The target is a YCII-related domain-containing protein from an Anaerolineae bacterium.

Target sequence: MYVINYTPGAAWIAGQSISDQPLMEHSSYLQQLFDEQRLLFAGPFLDNAGGMAIISVQNEVEAQAIVNCDPAVVNQIFQASLHPWLTLFDSHAGKSLKSRSANEA

Starting minibinder sequence: QKIFKFIKKLLPKLSKRDQKKLKKALKAYLKAEKKAKKKGTKKAKKRKKKTYYYLEFILKILMAENGEGKLLREFN

In silico complex, binder last:
């Protein structure tokens, strides 16, 4: 697994919250990754320091391609760093019952 | 739609500035939905999906920023 750490880039609107940033293309991109089962977690830091995503991909080449194709990175709204990551502690070991119930309904 | 129920619940809890943000995202989606119904093209359908995901993105952020964690858990 890999962590993408997002920080404000050159095009980030200074002094404004995440909700004021032009992130429509980014939100669509994240949804696509999620639908492809490549995105496990993503969200903004509520202190407006940026955000993070956890991705599940085969190798670092694929992970770096995800970062490089991110519209928020291409448009310099965010800078991004990529980190190979190991979950050492997981208090939520198991699958969400919410996902299973949605499929059954 | 489920999303409209949550927008209606959240709006009175927001500042006027945050209401404008959510209403802007909602208007963009509704406009794109109307075009997709009328035209039915691939381009129009893609725009509808893009504006829906952005509306959902903004809704979740505004719930979190305004201490509405219970609404956010219910939406998810």
């Amino acid at each position: 697994m890999y962590v993408i750490n997002y920080t404000p880039g050159a095009a980030w609107i200074a002094g404004q919250s995440i909700s004021d940033q032009p992130l429509m293309e980014h939100s669509s991109y994240l949804q696509q990754l999620f639908d492809e089962q490549r995105l496990l977690f993503a969200g903004p830091f509520l202190d407006n320091a940026g955000g993070m995503a956890i991705i599940s991909v085969q190798n670092e080449v694929e992970a770096q391609a995800i970062v490089n194709c991110d519209p928020a990175v291409v448009n310099q709204i965010f800078q991004a760093s990529l980190h190979p990551w190991l979950t050492l502690f997981d208090s939520h070991a198991g699958k969400s019952l919410k996902s299973r119930s949605a499929n059954e309904a | 739609q489920k999303i409209f129920k949550f927008i209606k619940k959240l709006l009175p809890k927001l500042s006027k500035r945050d209401q404008k943000k959510l209403k802007k995202a909602l208007k963009a989606y509704l406009k794109a939905e109307k075009k997709a119904k009328k035209k039915g093209t691939k381009k129009a359908k893609k725009r509808k999906k893009k504006t829906y995901y952005y509306l959902e993105f903004i809704l979740k952020i505004l719930m979190a920023e305004n201490g509405e964690g219970k609404l956010l858990r219910e939406f998810n």

All structures and binding effects described here are computed, not measured.

The first mutant of the binder, F57->M + L62->Q, is predicted to diminish binding sharply. In the starting design, F57 on helix 3 rests against target L23 and S27, while binder L62 only grazes target S19. The mutant cannot be placed reliably on the target. Loss of the aromatic ring is a plausible cause, but the two mutations are not separated.

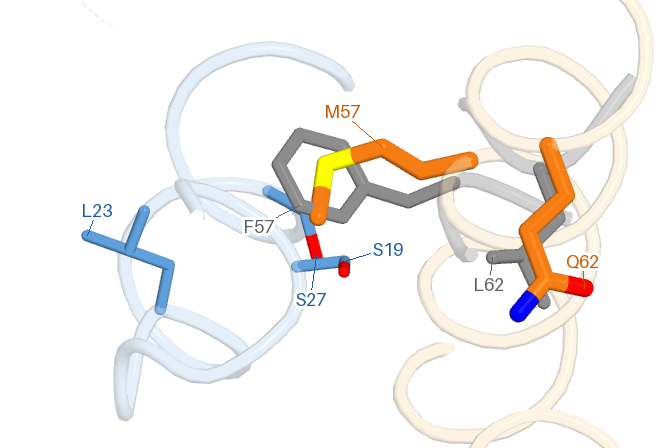
F57->M + L62->Q near target S19, L23 and S27, with old side chains in gray, new ones in orange and target residues in blue. Only one of the repeated predictions is pictured each time, with dashes for its possible hydrogen bonds; a bond that most other predictions lack is treated as absent in the text.

Y53->D is expected to enhance affinity greatly. The tyrosine on helix 3 lies against target Q31, whereas the aspartate keeps that contact and also touches and hydrogen-bonds to target S28. Farther along the helix, binder I61 gains a contact and E65 a hydrogen bond with target S19. A short hydrogen-bond acceptor appears to suit this polar patch and may let the helix settle better. This mutant becomes the parent sequence.

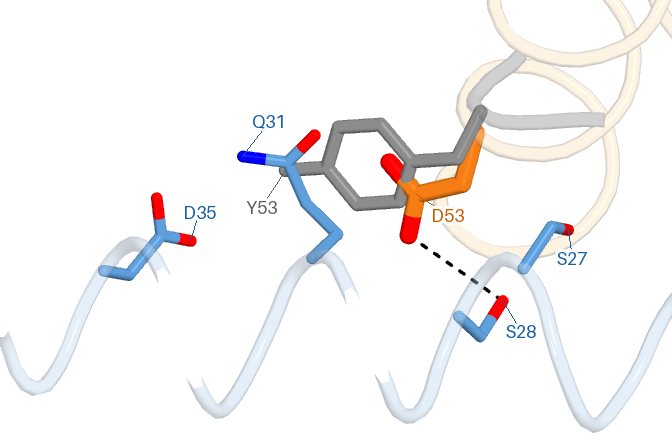
Y53->D beside target S27, S28, Q31 and D35.

For I58->K, also on helix 3, the predicted effect is strongly negative. Isoleucine sits against target S19, and lysine instead hydrogen-bonds to that residue's backbone. Binder K21 loses its packing with target S19, and binder D53 its hydrogen bond to target S28. The new bond apparently cannot compensate for the fit of a compact nonpolar side chain.

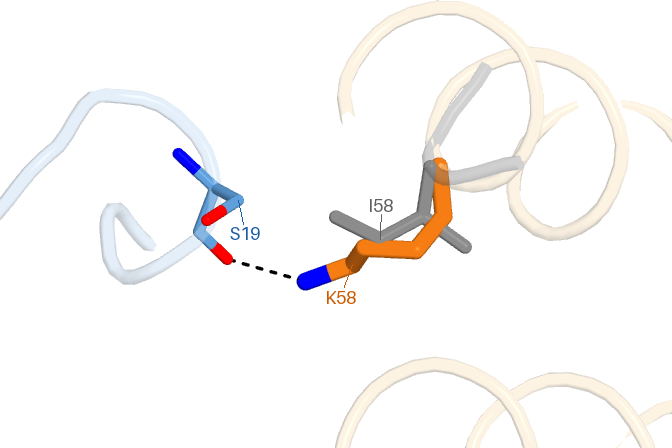
I58->K next to target S19.

K50->I is computed to be favorable. The lysine on helix 3 contacts target M24, and the isoleucine reaches both M24 and S28. A branched hydrocarbon is probably a better partner for methionine than a flexible, charged side chain. Although binder E65 loses its hydrogen bond to target S19, the mutation joins D53 in the parent sequence.

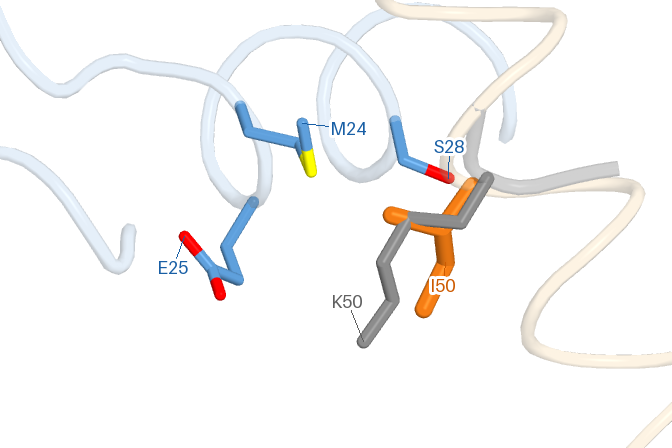
K50->I with target M24, E25 and S28.

D53->W is predicted to diminish binding substantially. Tryptophan still meets target S28 and Q31, but lacks the aspartate's hydrogen bond to S28. Covering the same residues thus seems insufficient without the polar interaction or small size of aspartate.

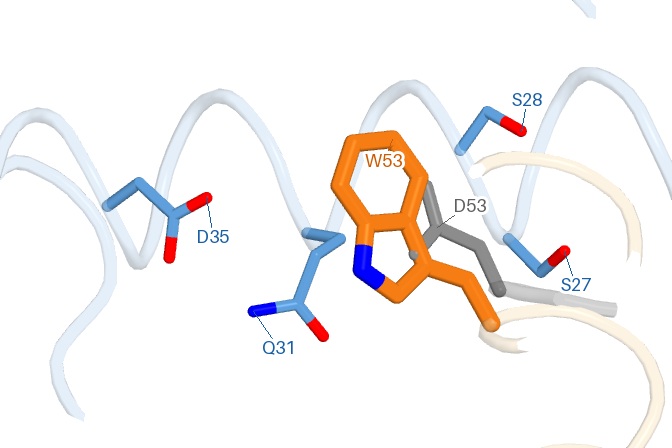
D53->W beside target S27, S28, Q31 and D35.

The double mutant L10->A + A28->Q is predicted to boost binding. Binder position 10, on helix 1, has no persistent target contact in either form, while the new glutamine on helix 2 brushes target M24. Elsewhere, binder I61 gains contact with target P44, and binder E65 recovers its hydrogen bond to target S19. A shift in the binder's seating could be responsible, but neither mutation can be credited alone. Both enter the parent sequence.

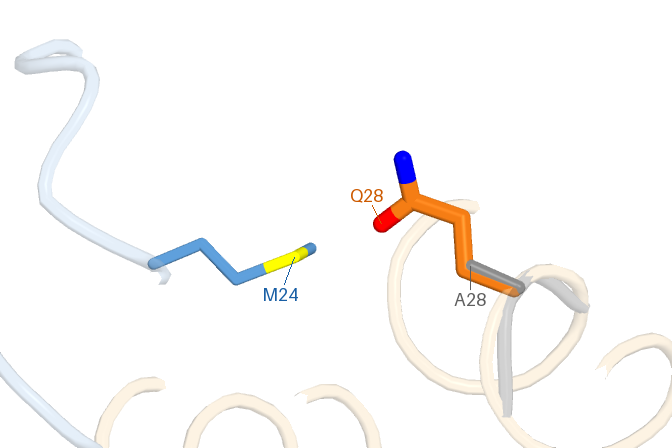
A28->Q near target M24, with the previous binder superimposed on the new pose.

T51->F is expected to reduce affinity. Both side chains at this helix 3 position contact target M24, so the ring finds no new partner, and binder K21 loses its packing against target S19. The added bulk may disturb the fit across the interface.

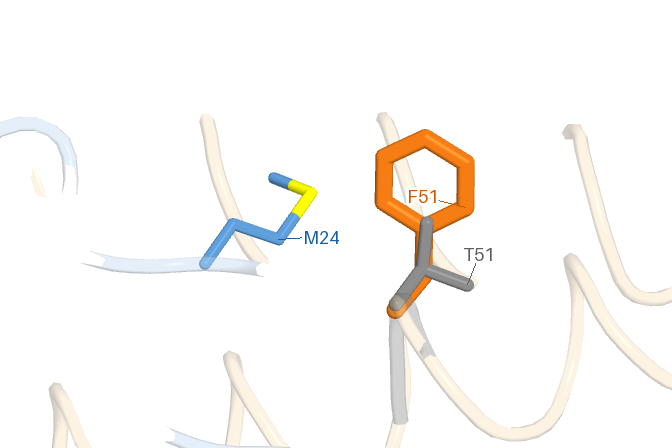
T51->F next to target M24.

With F57->W, predicted binding is essentially unchanged. Tryptophan retains the contacts with target L23 and S27 and extends to I18, while binder R17 gains a hydrogen bond to target Q16. The site seems to accommodate a larger aromatic ring without benefiting from it, and the parent sequence keeps F57.

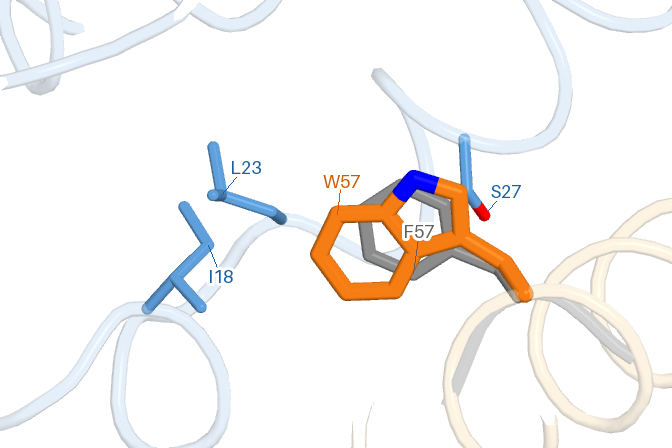
F57->W among target I18, L23 and S27.

The predicted effect of K21->H + R47->G is negative. Binder K21, on helix 2, lies against target S19, hydrogen-bonds to it and forms a salt bridge with target D20. The shorter, largely neutral histidine only skims these residues. On helix 3, glycine removes a marginal contact with target M24 and may loosen the helix, so either mutation could contribute.

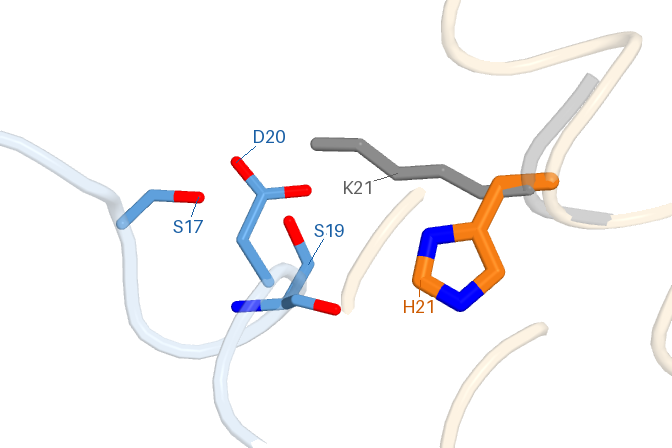
K21->H near target S17, S19 and D20.

The reversion D53->Y is computed to be highly unfavorable. Tyrosine keeps target Q31 but gives up both the contact and the hydrogen bond with S28. Binder I61 also loses target I18, although binder R17 gains a hydrogen bond to target Q16. As with tryptophan, a large ring appears to be a poor substitute for aspartate here.

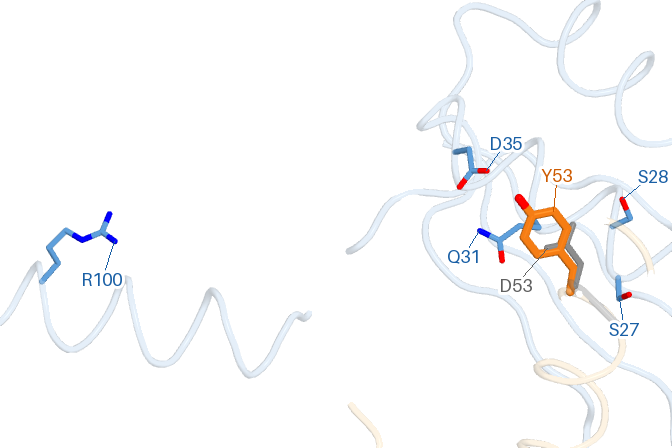
D53->Y with target S27, S28, Q31, D35 and R100.

K49->H is predicted to diminish binding. This helix 3 lysine has only glancing contacts with target S28, Q31 and D35, and histidine maintains none. Binder K21 loses its packing against target S19, while binder R17 gains a hydrogen bond to target Q16. The lysine may provide a useful attraction to the acidic D35 even without a stable salt bridge.

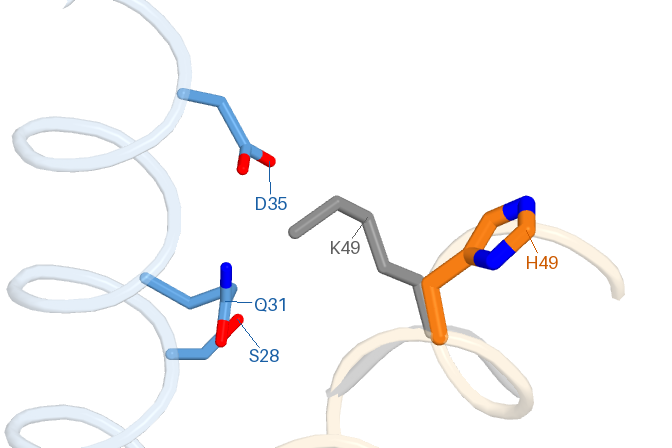
K49->H near target S28, Q31 and D35.

Y52->I + Y54->L, both on helix 3, is expected to reduce affinity markedly. Neither residue at binder position 52 engages the target consistently. Y54 spans target L23 and M24, whereas leucine reaches only M24, and packing is also lost between binder K21 and target S19 and between binder I61 and target P44. Reduced coverage of the hydrophobic pair is the likelier cause, though an effect of position 52 cannot be excluded.

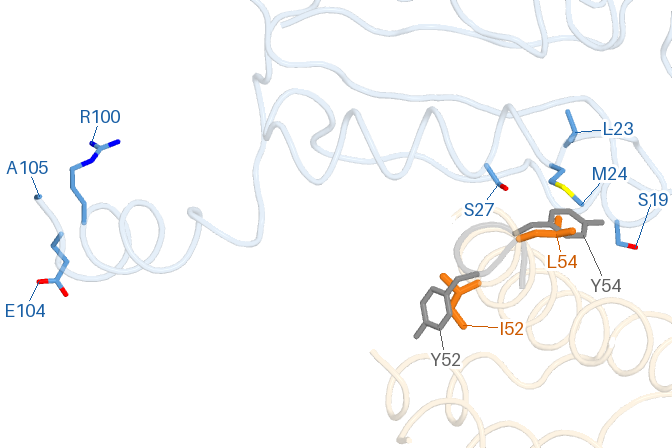
Y52->I + Y54->L with target residues including S19, L23, M24 and S27.

K21->S is computed to be unfavorable. Serine makes only faint contact with target D20, losing the salt bridge as well as the hydrogen bond and packing with target S19. This single mutation isolates the lysine's contribution and suggests that its reach and positive charge matter.

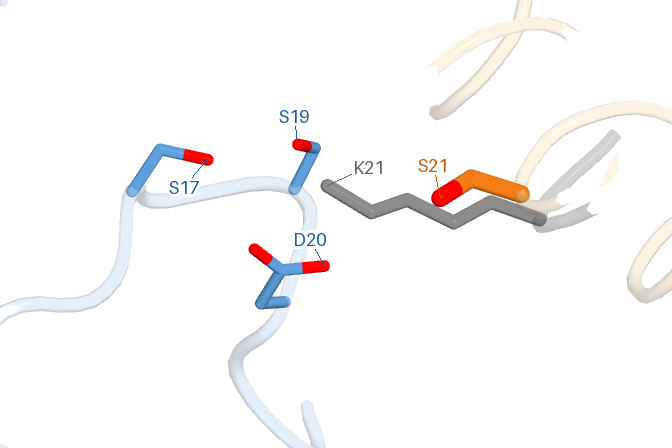
K21->S near target S17, S19 and D20.

For Y29->F + F57->H, the predicted effect is negative. Binder position 29, on helix 2, has no lasting target contact before or after. H57 hydrogen-bonds to target S27 and Q31 but leaves L23, which phenylalanine covers. Binder R47 gains a salt bridge with target E25, while binder I61 loses target I18. The polar gains seem not to repay the hydrophobic losses, although the mutations are not tested separately.

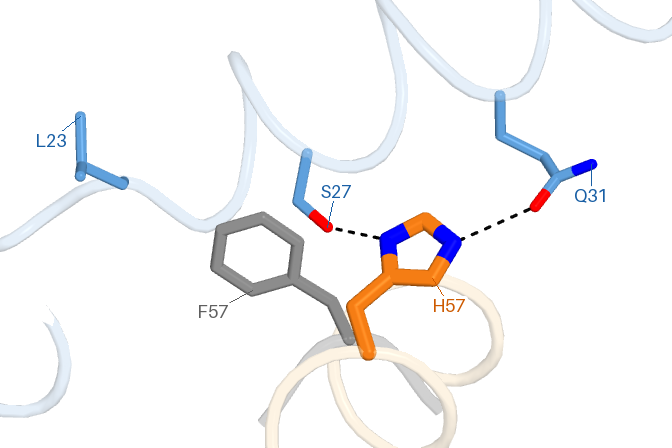
F57->H among target L23, S27 and Q31.

R17->L + K21->Q is predicted to diminish binding severely. In the parent sequence, both helix 2 residues form salt bridges with target D20. Leucine has no stable contact, and glutamine touches target S19 and hydrogen-bonds to its backbone but carries no charge. The penalty exceeds that of K21->S, consistent with D20 losing both positive partners.

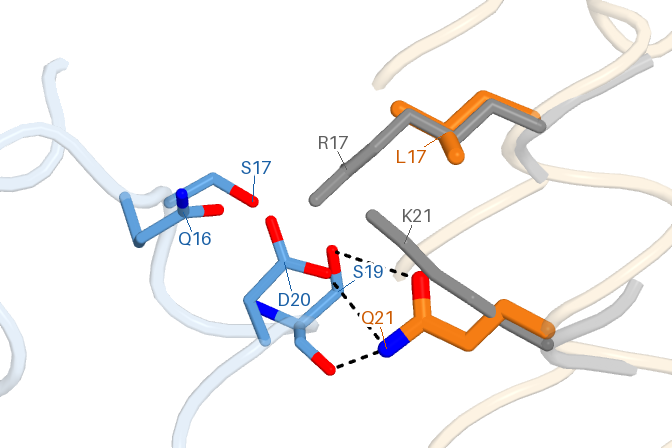
R17->L + K21->Q beside target Q16, S17, S19 and D20.

I61->Y, on helix 3, is computed to be strongly unfavorable. Tyrosine preserves the isoleucine's contacts with target I18, S19 and P44, adds L46 and hydrogen-bonds to N48. Binder R17 also gains a hydrogen bond to target Q16. However, binder F57 loses target L23, and target S19 loses its packing with binder K21 and its hydrogen bond with binder E65. The larger ring probably makes its contacts at the expense of the surrounding fit.

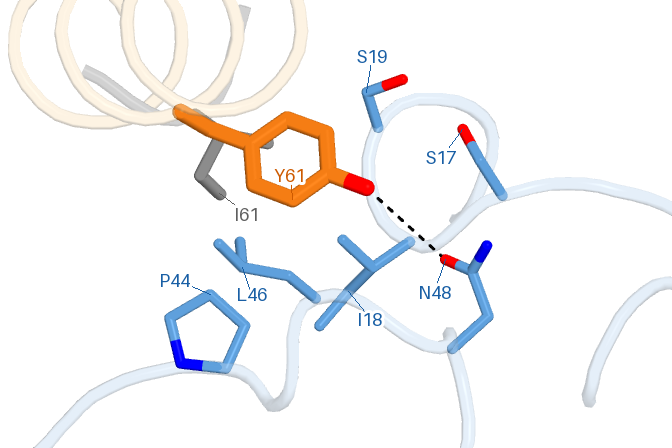
I61->Y among target S17, I18, S19, P44, L46 and N48.

K21->R + E65->L is expected to reduce affinity. Arginine maintains the salt bridge with target D20 but not the lysine's interactions with S19. On helix 3, leucine exchanges the glutamate's hydrogen bonds to target S17 and S19 for contact with L46. Both mutations remove polar interactions with the target serines, which may explain the result.

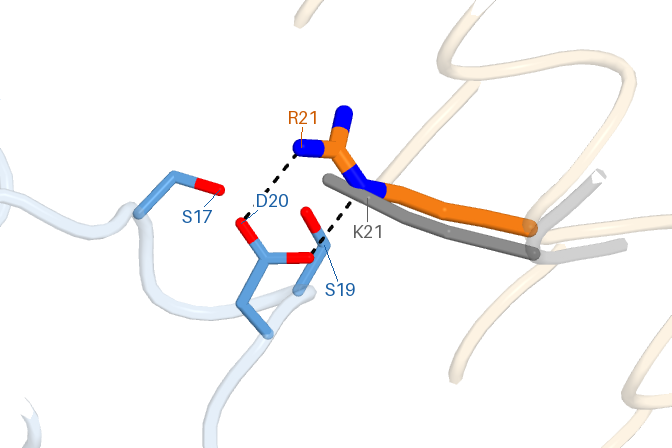
K21->R near target S17, S19 and D20.

The predicted effect of Y54->R + I61->L is strongly negative. In the parent sequence, Y54 covers target L23 and M24, and I61 fits against target I18, S19 and P44. The mutant yields no dependable bound arrangement, so its contacts are unknown. A charge facing the hydrophobic pair, altered branching at position 61, or both could be responsible.

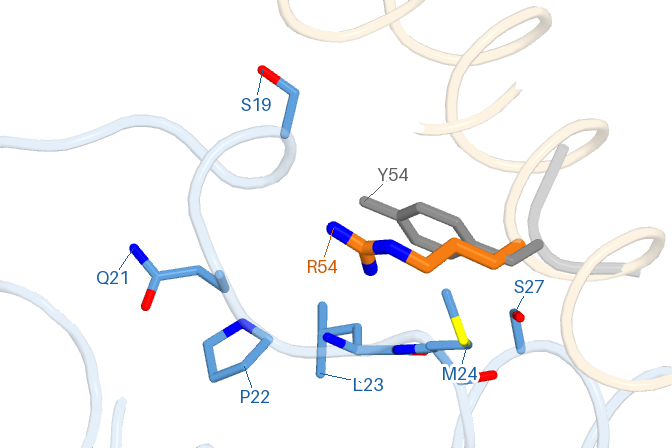
Y54->R near target S19, Q21, P22, L23, M24 and S27, with the mutant superimposed on the parent's pose.

The best design overall carries L10->A + A28->Q + K50->I + Y53->D. Its interface is modelled with confidence, and it is predicted to bind much better than the starting design.

Final sequence: QKIFKFIKKALPKLSKRDQKKLKKALKQYLKAEKKAKKKGTKKAKKRKKITYDYLEFILKILMAENGEGKLLREFN

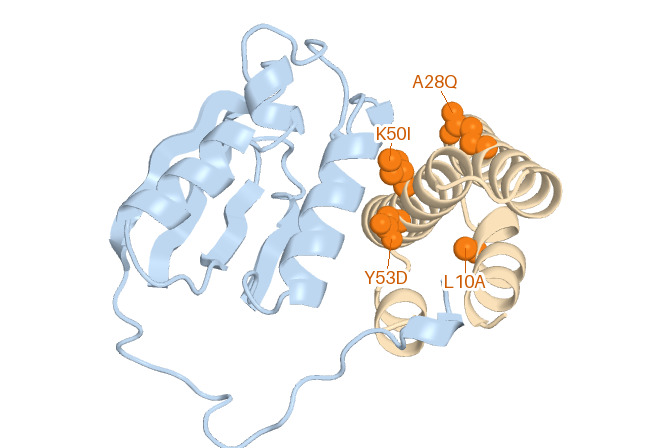
The final complex, with the target in pale blue, the binder in pale orange and the side chains that differ from the start as orange spheres.

Against this target, the predictions favor a largely hydrophobic face on binder helix 3, supported by specific polar interactions. Target L23 and M24 are covered by a nonpolar I50, a compact T51 and the aromatic Y54 and F57, with tryptophan also tolerated at 57. Binder I58 and I61 supply branched aliphatic side chains that together fit target I18, S19 and P44, and the small binder A64 meets target L46.

The favored polar residues on the binder are a short hydrogen-bond acceptor, D53, for target S28, and long positive side chains, R17 and K21, for target D20. Binder K49 is also worth keeping near target D35, as, less certainly, is binder E65 for target S17 and S19. Binder A10 and Q28 are supported only as a pair.

The predictions argue against large rings at binder positions 51, 53 and 61, lysine at 58, removal of the charges facing target D20, and mutations that uncover target L23. A new hydrogen bond or extra contact is not expected to help when it costs the neighboring residues their fit.